# What does a Methanocorpusculum protein ask of a minibinder?

A lone tryptophan sits among tyrosines, leucines and charged side chains on a mostly helical surface of our target, the beta-barrel assembly-enhancing protease from Methanocorpusculum. What would you place against such a surface?

Here is the target: MNNDKDLFRQGLVLFAARDFSGAAGYFTDALRENSENVNYYYYRGVCYQETGAANEAISDYTKALSRRPAAYPIRYNRADLFLQSGDLEKAREDFEEILRAAGKEDPHWSALAYLGRGLIRLEEGEVEGAIIDLTTAEDLARLDGDKLLLARIGDELERSGF

And here is the starting minibinder, 84 residues long: DDSEDDDEEVRERAREALAEFQERFLEIMEIEDPEERREALDELLAEAQKTLKEGVLKMEDPDSDEFMEIFWKYYKFMRKIKEQ

The two are predicted to dock like this:
Amino acid sequence: MNNDKDLFRQGLVLFAARDFSGAAGYFTDALRENSENVNYYYYRGVCYQETGAANEAISDYTKALSRRPAAYPIRYNRADLFLQSGDLEKAREDFEEILRAAGKEDPHWSALAYLGRGLIRLEEGEVEGAIIDLTTAEDLARLDGDKLLLARIGDELERSGF
Amino acid sequence: DDSEDDDEEVRERAREALAEFQERFLEIMEIEDPEERREALDELLAEAQKTLKEGVLKMEDPDSDEFMEIFWKYYKFMRKIKEQ
Repeated sequence: MNNDKDLFRQGLVLFAARDFSGAAGYFTDALRENSENVNYYYYRGVCYQETGAANEAISDYTKALSRRPAAYPIRYNRADLFLQSGDLEKAREDFEEILRAAGKEDPHWSALAYLGRGLIRLEEGEVEGAIIDLTTAEDLARLDGDKLLLARIGDELERSGF
Repeated sequence: DDSEDDDEEVRERAREALAEFQERFLEIMEIEDPEERREALDELLAEAQKTLKEGVLKMEDPDSDEFMEIFWKYYKFMRKIKEQ
């Protein structure tokens, strides 16, 4: 009987119901039983992000990434949180690491990272680079078949006057 | 082994369901009546939550990287619905 695995599963059930405070409690209990599990840190980090505890979320994402540096969803969430917090340099570093590692082999994660860097470039006033990143993200989202991401990128291009 | 084969079937069903949910989301967002649109979004969210919960319960190893990526996609999708 894997007590930490059962606790994690129950946390995921609450997470799916969007009970993030309850889920975080279960993930904390799972970590007491197994303090080395990457996904327990990761999903507690998401719970902290959803409840507005940004510093705690970043700390948990960082712990997860130190153990699994190539975990694109974790790095993307940390990048997104840095972007929302105005930490553009740190957000850019995470998005660019996704681009370096994912490359052409993973159009889904590359599209999200190009979108993220494009948004940073808009914020910085680098319009030409932003257009290139956003249109690259659009092409990759189309290749991946992600219609929802396509619509989001289209909205960003329209908002920017392109 | 046989448990990983079963887990892959759960993952594939979850991926297929999410694609269908995303198509329905785009259709729902074209509904002009805000009250009708909100009701459809609430129903879609409930279906996505149920499907994700079923996947969590069916997976032998819900902690696998492959399932966690699917779970993340469900999370972002459900968050998108809530943001409407």

Nothing here is measured; every structure and every effect is a computed prediction. We compare each mutant with the incumbent, the best design so far, and mutations always belong to the binder.

## 1. L26I/V56M

How does predicted affinity change with L26I/V56M? It falls, so we keep the starting design. Ile26 still meets the target's Lys147 and Leu148. Met56, in the binder's second helix, touches target Leu12 but loses valine's backbone hydrogen bond to target Arg9, and nearby packing lapses. The longer side chain may unsettle this helix, though neither mutation is tested alone.

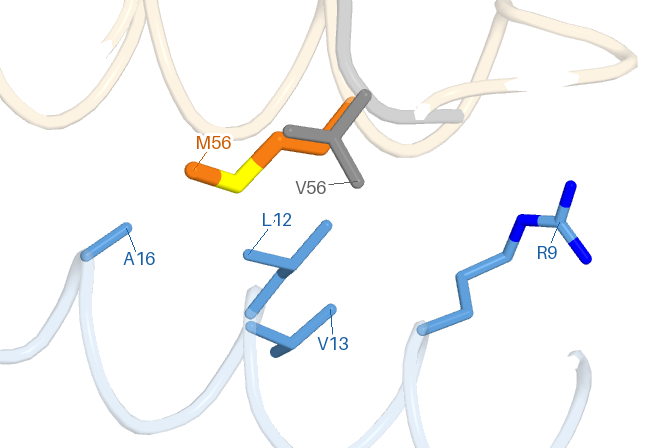
V56M, with the old side chain gray, the new one orange, and target Arg9, Leu12, Val13 and Ala16 blue. The close-ups each come from a single predicted structure, whose polar contacts are dashed; some don't hold up in repeat predictions, and the text doesn't count them.

## 2. Q49R/D63Y

What would Q49R/D63Y do to the interaction? It would greatly weaken it, by prediction. Arg49 trades a hydrogen bond to the target's Ala16 backbone for contact with neighbouring Ala17. In the binder's loop, Tyr63 lies against target Lys5 and Phe8 but forfeits aspartate's side-chain hydrogen bonds to target Asn37 and Asn39. Either polar loss could matter.

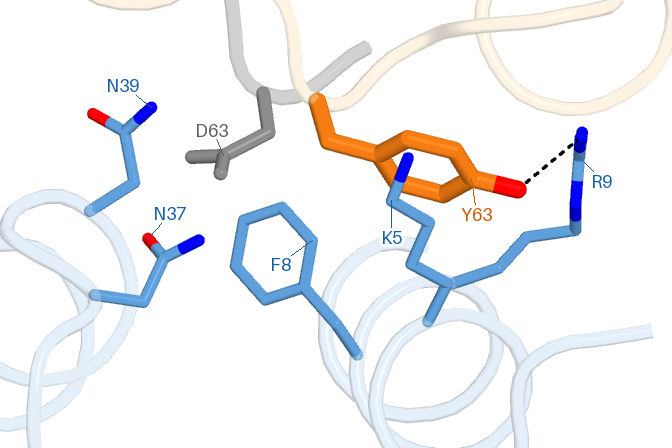
D63Y beside target Lys5, Phe8, Asn37 and Asn39.

## 3. D63N

Is binding preserved with D63N? Yes, predicted binding is essentially unchanged, and a tie leaves the incumbent in place. Asparagine, close to aspartate in size, keeps the hydrogen bonds to target Asn39 while losing the one to Asn37. The negative charge appears dispensable here.

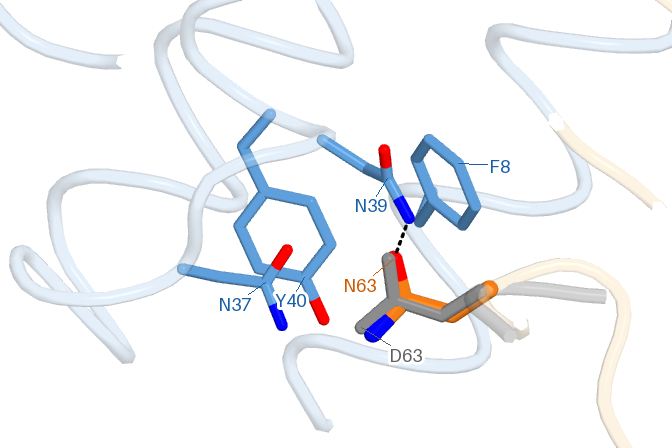
D63N beside target Phe8, Asn37 and Asn39.

## 4. E23D/W72L

Where does E23D/W72L take predicted affinity? It holds steady. The shorter Asp23 loses a salt bridge to target Lys147. In the binder's third helix, Trp72 rests against the target's Pro73, Tyr76, Trp109 and Leu112 and hydrogen-bonds to its Asn77; leucine meets only target Tyr42. The contacts do not explain why so much can go so cheaply.

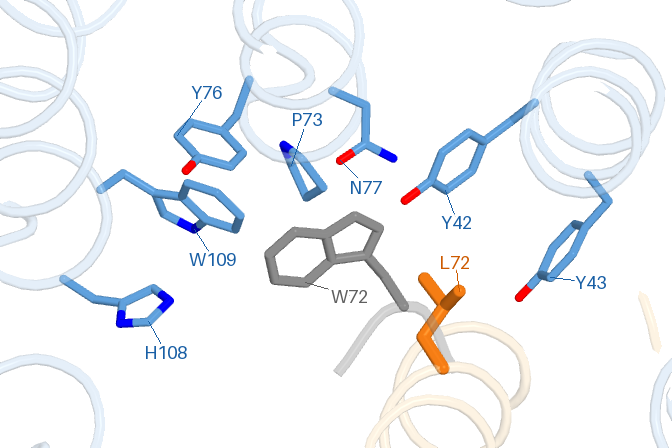
W72L among target Tyr42, Pro73, Tyr76, Asn77 and Trp109.

## 5. F25I/W72F

How would F25I/W72F alter the modelled interaction? It likely wouldn't. Ile25 gives up contact with target Leu148, while Phe72 sits against target Tyr42, Pro73 and Trp109 without the indole's hydrogen bond. Again, the binder seems to manage without this tryptophan.

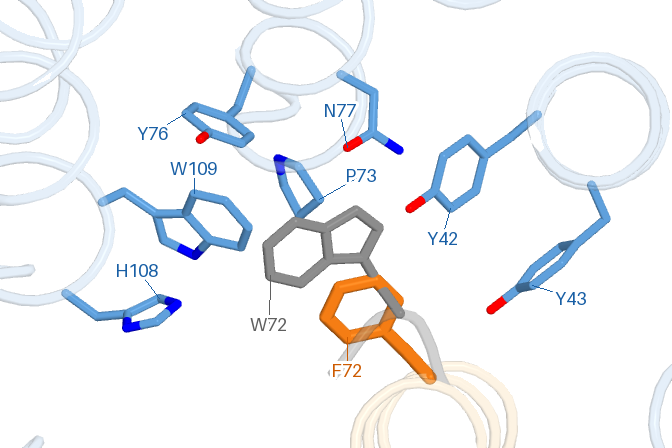
W72F among target Tyr42, Pro73, Asn77 and Trp109.

## 6. M59E/M68T

Does binding hold up with M59E/M68T? No, it is predicted to drop sharply. Loop residue 59 keeps its backbone hydrogen bond to target Arg9. Met68, in the third helix, reaches target Phe8, Leu12 and Tyr43; threonine leaves these, touching target Tyr42 and Pro73 and hydrogen-bonding to Asn39. Lost hydrophobic cover is a plausible cause, but the new charge at 59 may contribute.

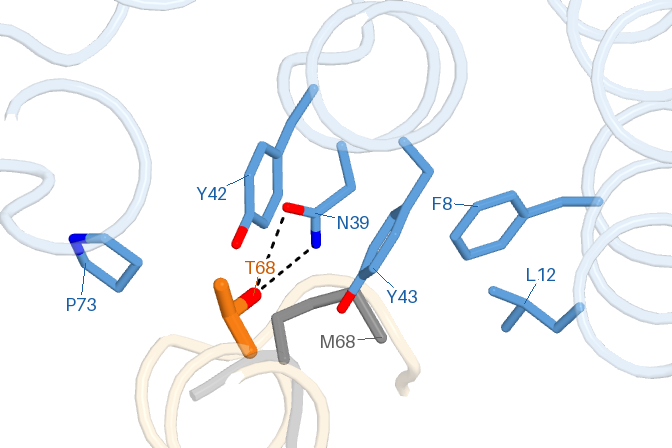
M68T among target Phe8, Leu12, Asn39, Tyr42 and Tyr43.

## 7. K73I

What happens to predicted affinity with K73I? It stays level. The binder's Lys73 leans on target His108, whereas the shorter, branched isoleucine finds no lasting partner. That contact may be minor, or offset by a new hydrogen bond from binder Trp72 to target Tyr42.

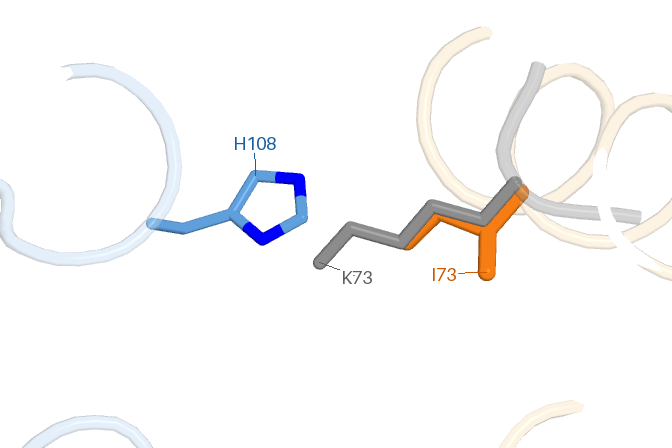
K73I near target His108.

## 8. L57K

Would L57K change the interaction? Probably not, the prediction says. Lysine, in the second helix, touches target Val13 just as leucine does, its hydrocarbon stem perhaps serving as a substitute.

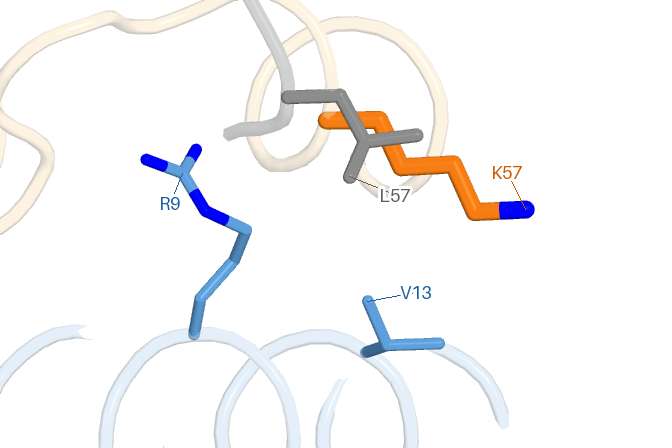
L57K beside target Arg9 and Val13.

## 9. L26W/K82Q

Is binding retained in L26W/K82Q? Yes, predicted binding is much the same. Trp26 keeps leucine's partners, target Lys147 and Leu148, and Gln82 keeps lysine's, target Arg18. More bulk and less positive charge together bring no evident gain.

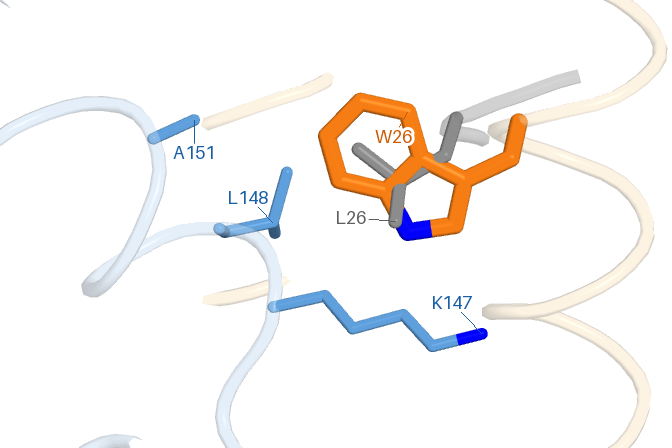
L26W beside target Lys147, Leu148 and Ala151.

## 10. L57Y

How does predicted affinity respond to L57Y? It rises, and this mutant becomes the incumbent. Tyr57 still contacts target Val13, and its ring may cover that side chain better than leucine or lysine can. Adjustments elsewhere could also help: the backbone hydrogen bond of binder Glu60 moves from target Lys5 to Arg9, and binder Lys76 now touches target Tyr76.

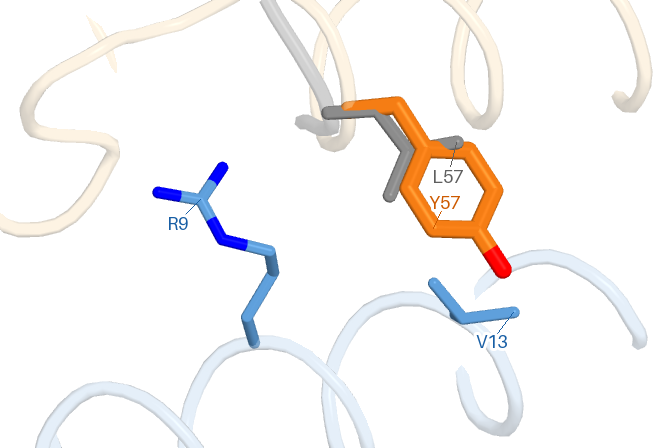
L57Y beside target Arg9 and Val13.

## 11. M59W/D63L

How would M59W/D63L affect the interaction? It is predicted to weaken it severely. The incumbent's Met59 backbone hydrogen-bonds to target Arg9, and its Asp63 to target Asn37 and Asn39. The mutant cannot be placed reliably, so we have no new contacts to read. Leucine's side chain cannot hydrogen-bond, and tryptophan might crowd the loop; either could be responsible.

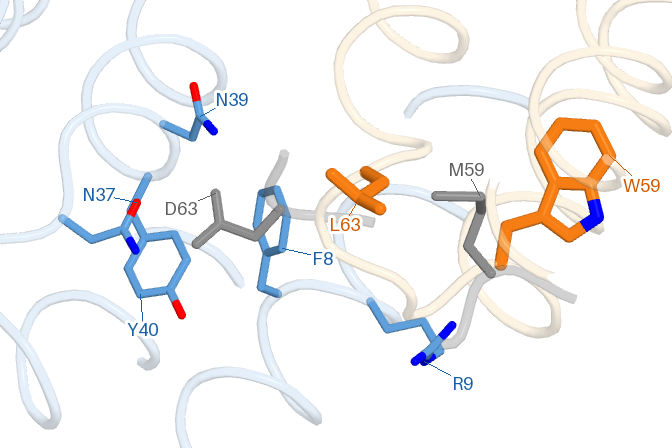
M59W/D63L laid onto the incumbent's pose, with target Phe8, Arg9, Asn37 and Asn39.

## 12. D63M

Does D63M preserve binding? No, predicted binding is reduced. Met63 touches the target's Lys5, Phe8 and Tyr40 and makes a backbone hydrogen bond to its Asn39, but the side-chain bonds to both target asparagines disappear. Recall that D63N is tolerated: a small polar group seems worth more here than extra packing.

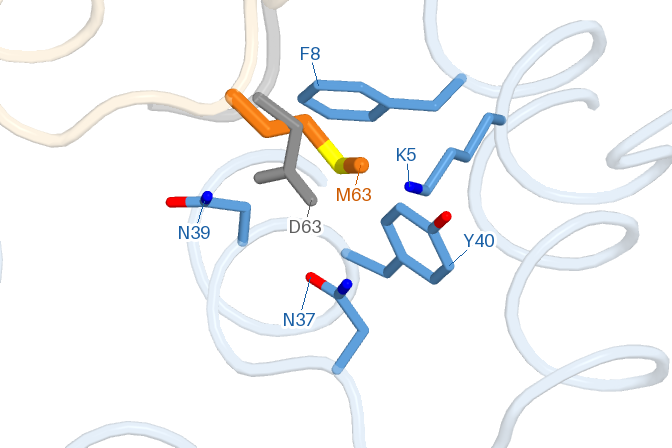
D63M among target Lys5, Phe8, Asn37, Asn39 and Tyr40.

## 13. P62L/Y75W

What does P62L/Y75W do to predicted affinity? It rises, and both mutations join L57Y in the incumbent. In the loop, Leu62 adds target Phe8 to proline's partners, Arg9 and Leu12. In the third helix, Trp75 retains tyrosine's contacts with target Phe15, Val46 and Glu50, including the hydrogen bond to Glu50, and extends to target Gln49 and Asn77. Both plausibly fill space better, and we cannot divide the credit.

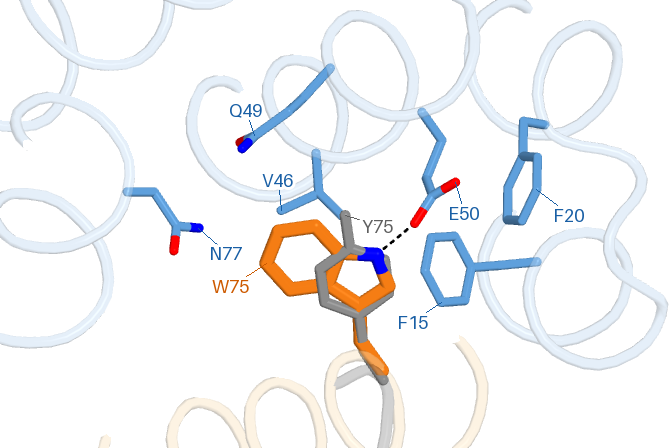
Y75W among target Phe15, Val46, Gln49, Glu50 and Asn77.

## 14. L26E

How would L26E change the modelled interaction? Hardly at all. Glu26, in the first helix, stays against target Lys147 but leaves Leu148, and binder Lys76 loses its salt bridge to target Asp80. The nearby positive lysine may make an acid acceptable at 26.

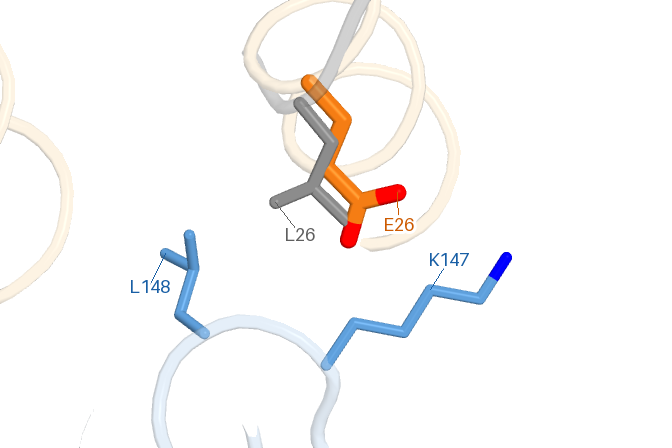
L26E beside target Lys147 and Leu148.

## 15. F71S/R79K

Is binding maintained with F71S/R79K? Yes, it is essentially preserved in the prediction. Phe71 spans the target's Leu12, Phe15, Tyr42, Tyr43 and Val46; serine offers only a hydrogen bond to Tyr43. Lys79 keeps arginine's salt bridge to target Glu50. New contacts from binder Tyr57 to target Arg9, Leu12 and Ala16 may compensate for the missing ring.

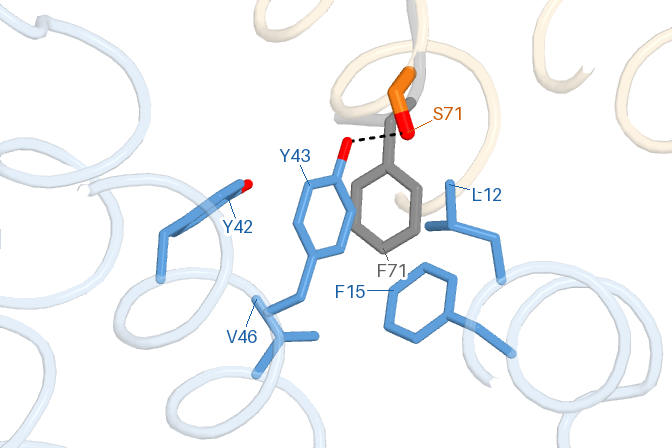
F71S among target Leu12, Phe15, Tyr42, Tyr43 and Val46.

## 16. Q22K/D63N

How does predicted affinity fare with Q22K/D63N? It falls steeply. The incumbent's Gln22 touches target Leu148, and its Asp63 hydrogen-bonds to target Asn37 and Asn39; the mutant yields no trustworthy arrangement. You might suspect repulsion between Lys22 and target Lys147. But D63N is tested alone only in the starting design, before its neighbour at 62 changes, so either mutation may contribute.

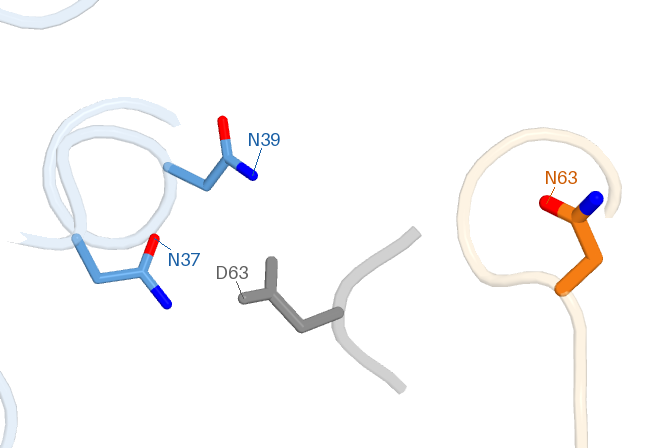
D63N laid onto the incumbent's pose, with target Asn37 and Asn39.

## 17. R79K

What would R79K alone do to the interaction? We expect little change from the prediction. Lysine, like arginine, forms a salt bridge from the third helix to target Glu50, so either positive group seems to serve.

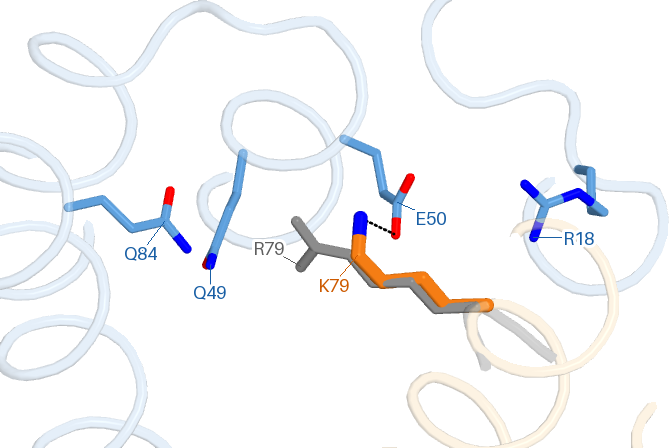
R79K near target Arg18, Gln49 and Glu50.

## What does this target want?

The best design carries L57Y/P62L/Y75W and is predicted to bind far better than the start.

Its sequence is: DDSEDDDEEVRERAREALAEFQERFLEIMEIEDPEERREALDELLAEAQKTLKEGVYKMEDLDSDEFMEIFWKYWKFMRKIKEQ

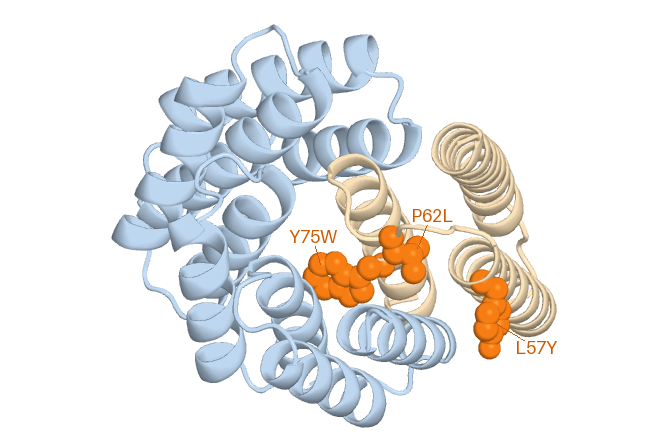
The final complex, with the target pale blue, the binder pale orange, and side chains that differ from the start as orange spheres.

The predictions favor tyrosine at binder position 57, over target Val13. They also favor the pairing of leucine at 62, against target Phe8, Arg9 and Leu12, with tryptophan at 75, covering target Phe15 and Val46 while hydrogen-bonding to Glu50. At 63 they prefer a small hydrogen-bonding side chain, most safely aspartate, facing target Asn37 and Asn39. Binder Gln22, Gln49, Val56, Met59 and Met68 are prudent to keep, although that evidence comes only from paired mutations.

They leave more freedom at binder positions 23, 25, 26, 73 and 82, and accept arginine or lysine at 79. Even the well-packed rings at 71 and 72 can each be replaced in the mutants tried, so an extensive contact need not be an essential one. What they most consistently disfavor is trading the loop's side-chain hydrogen bonds at 63 for hydrophobic bulk.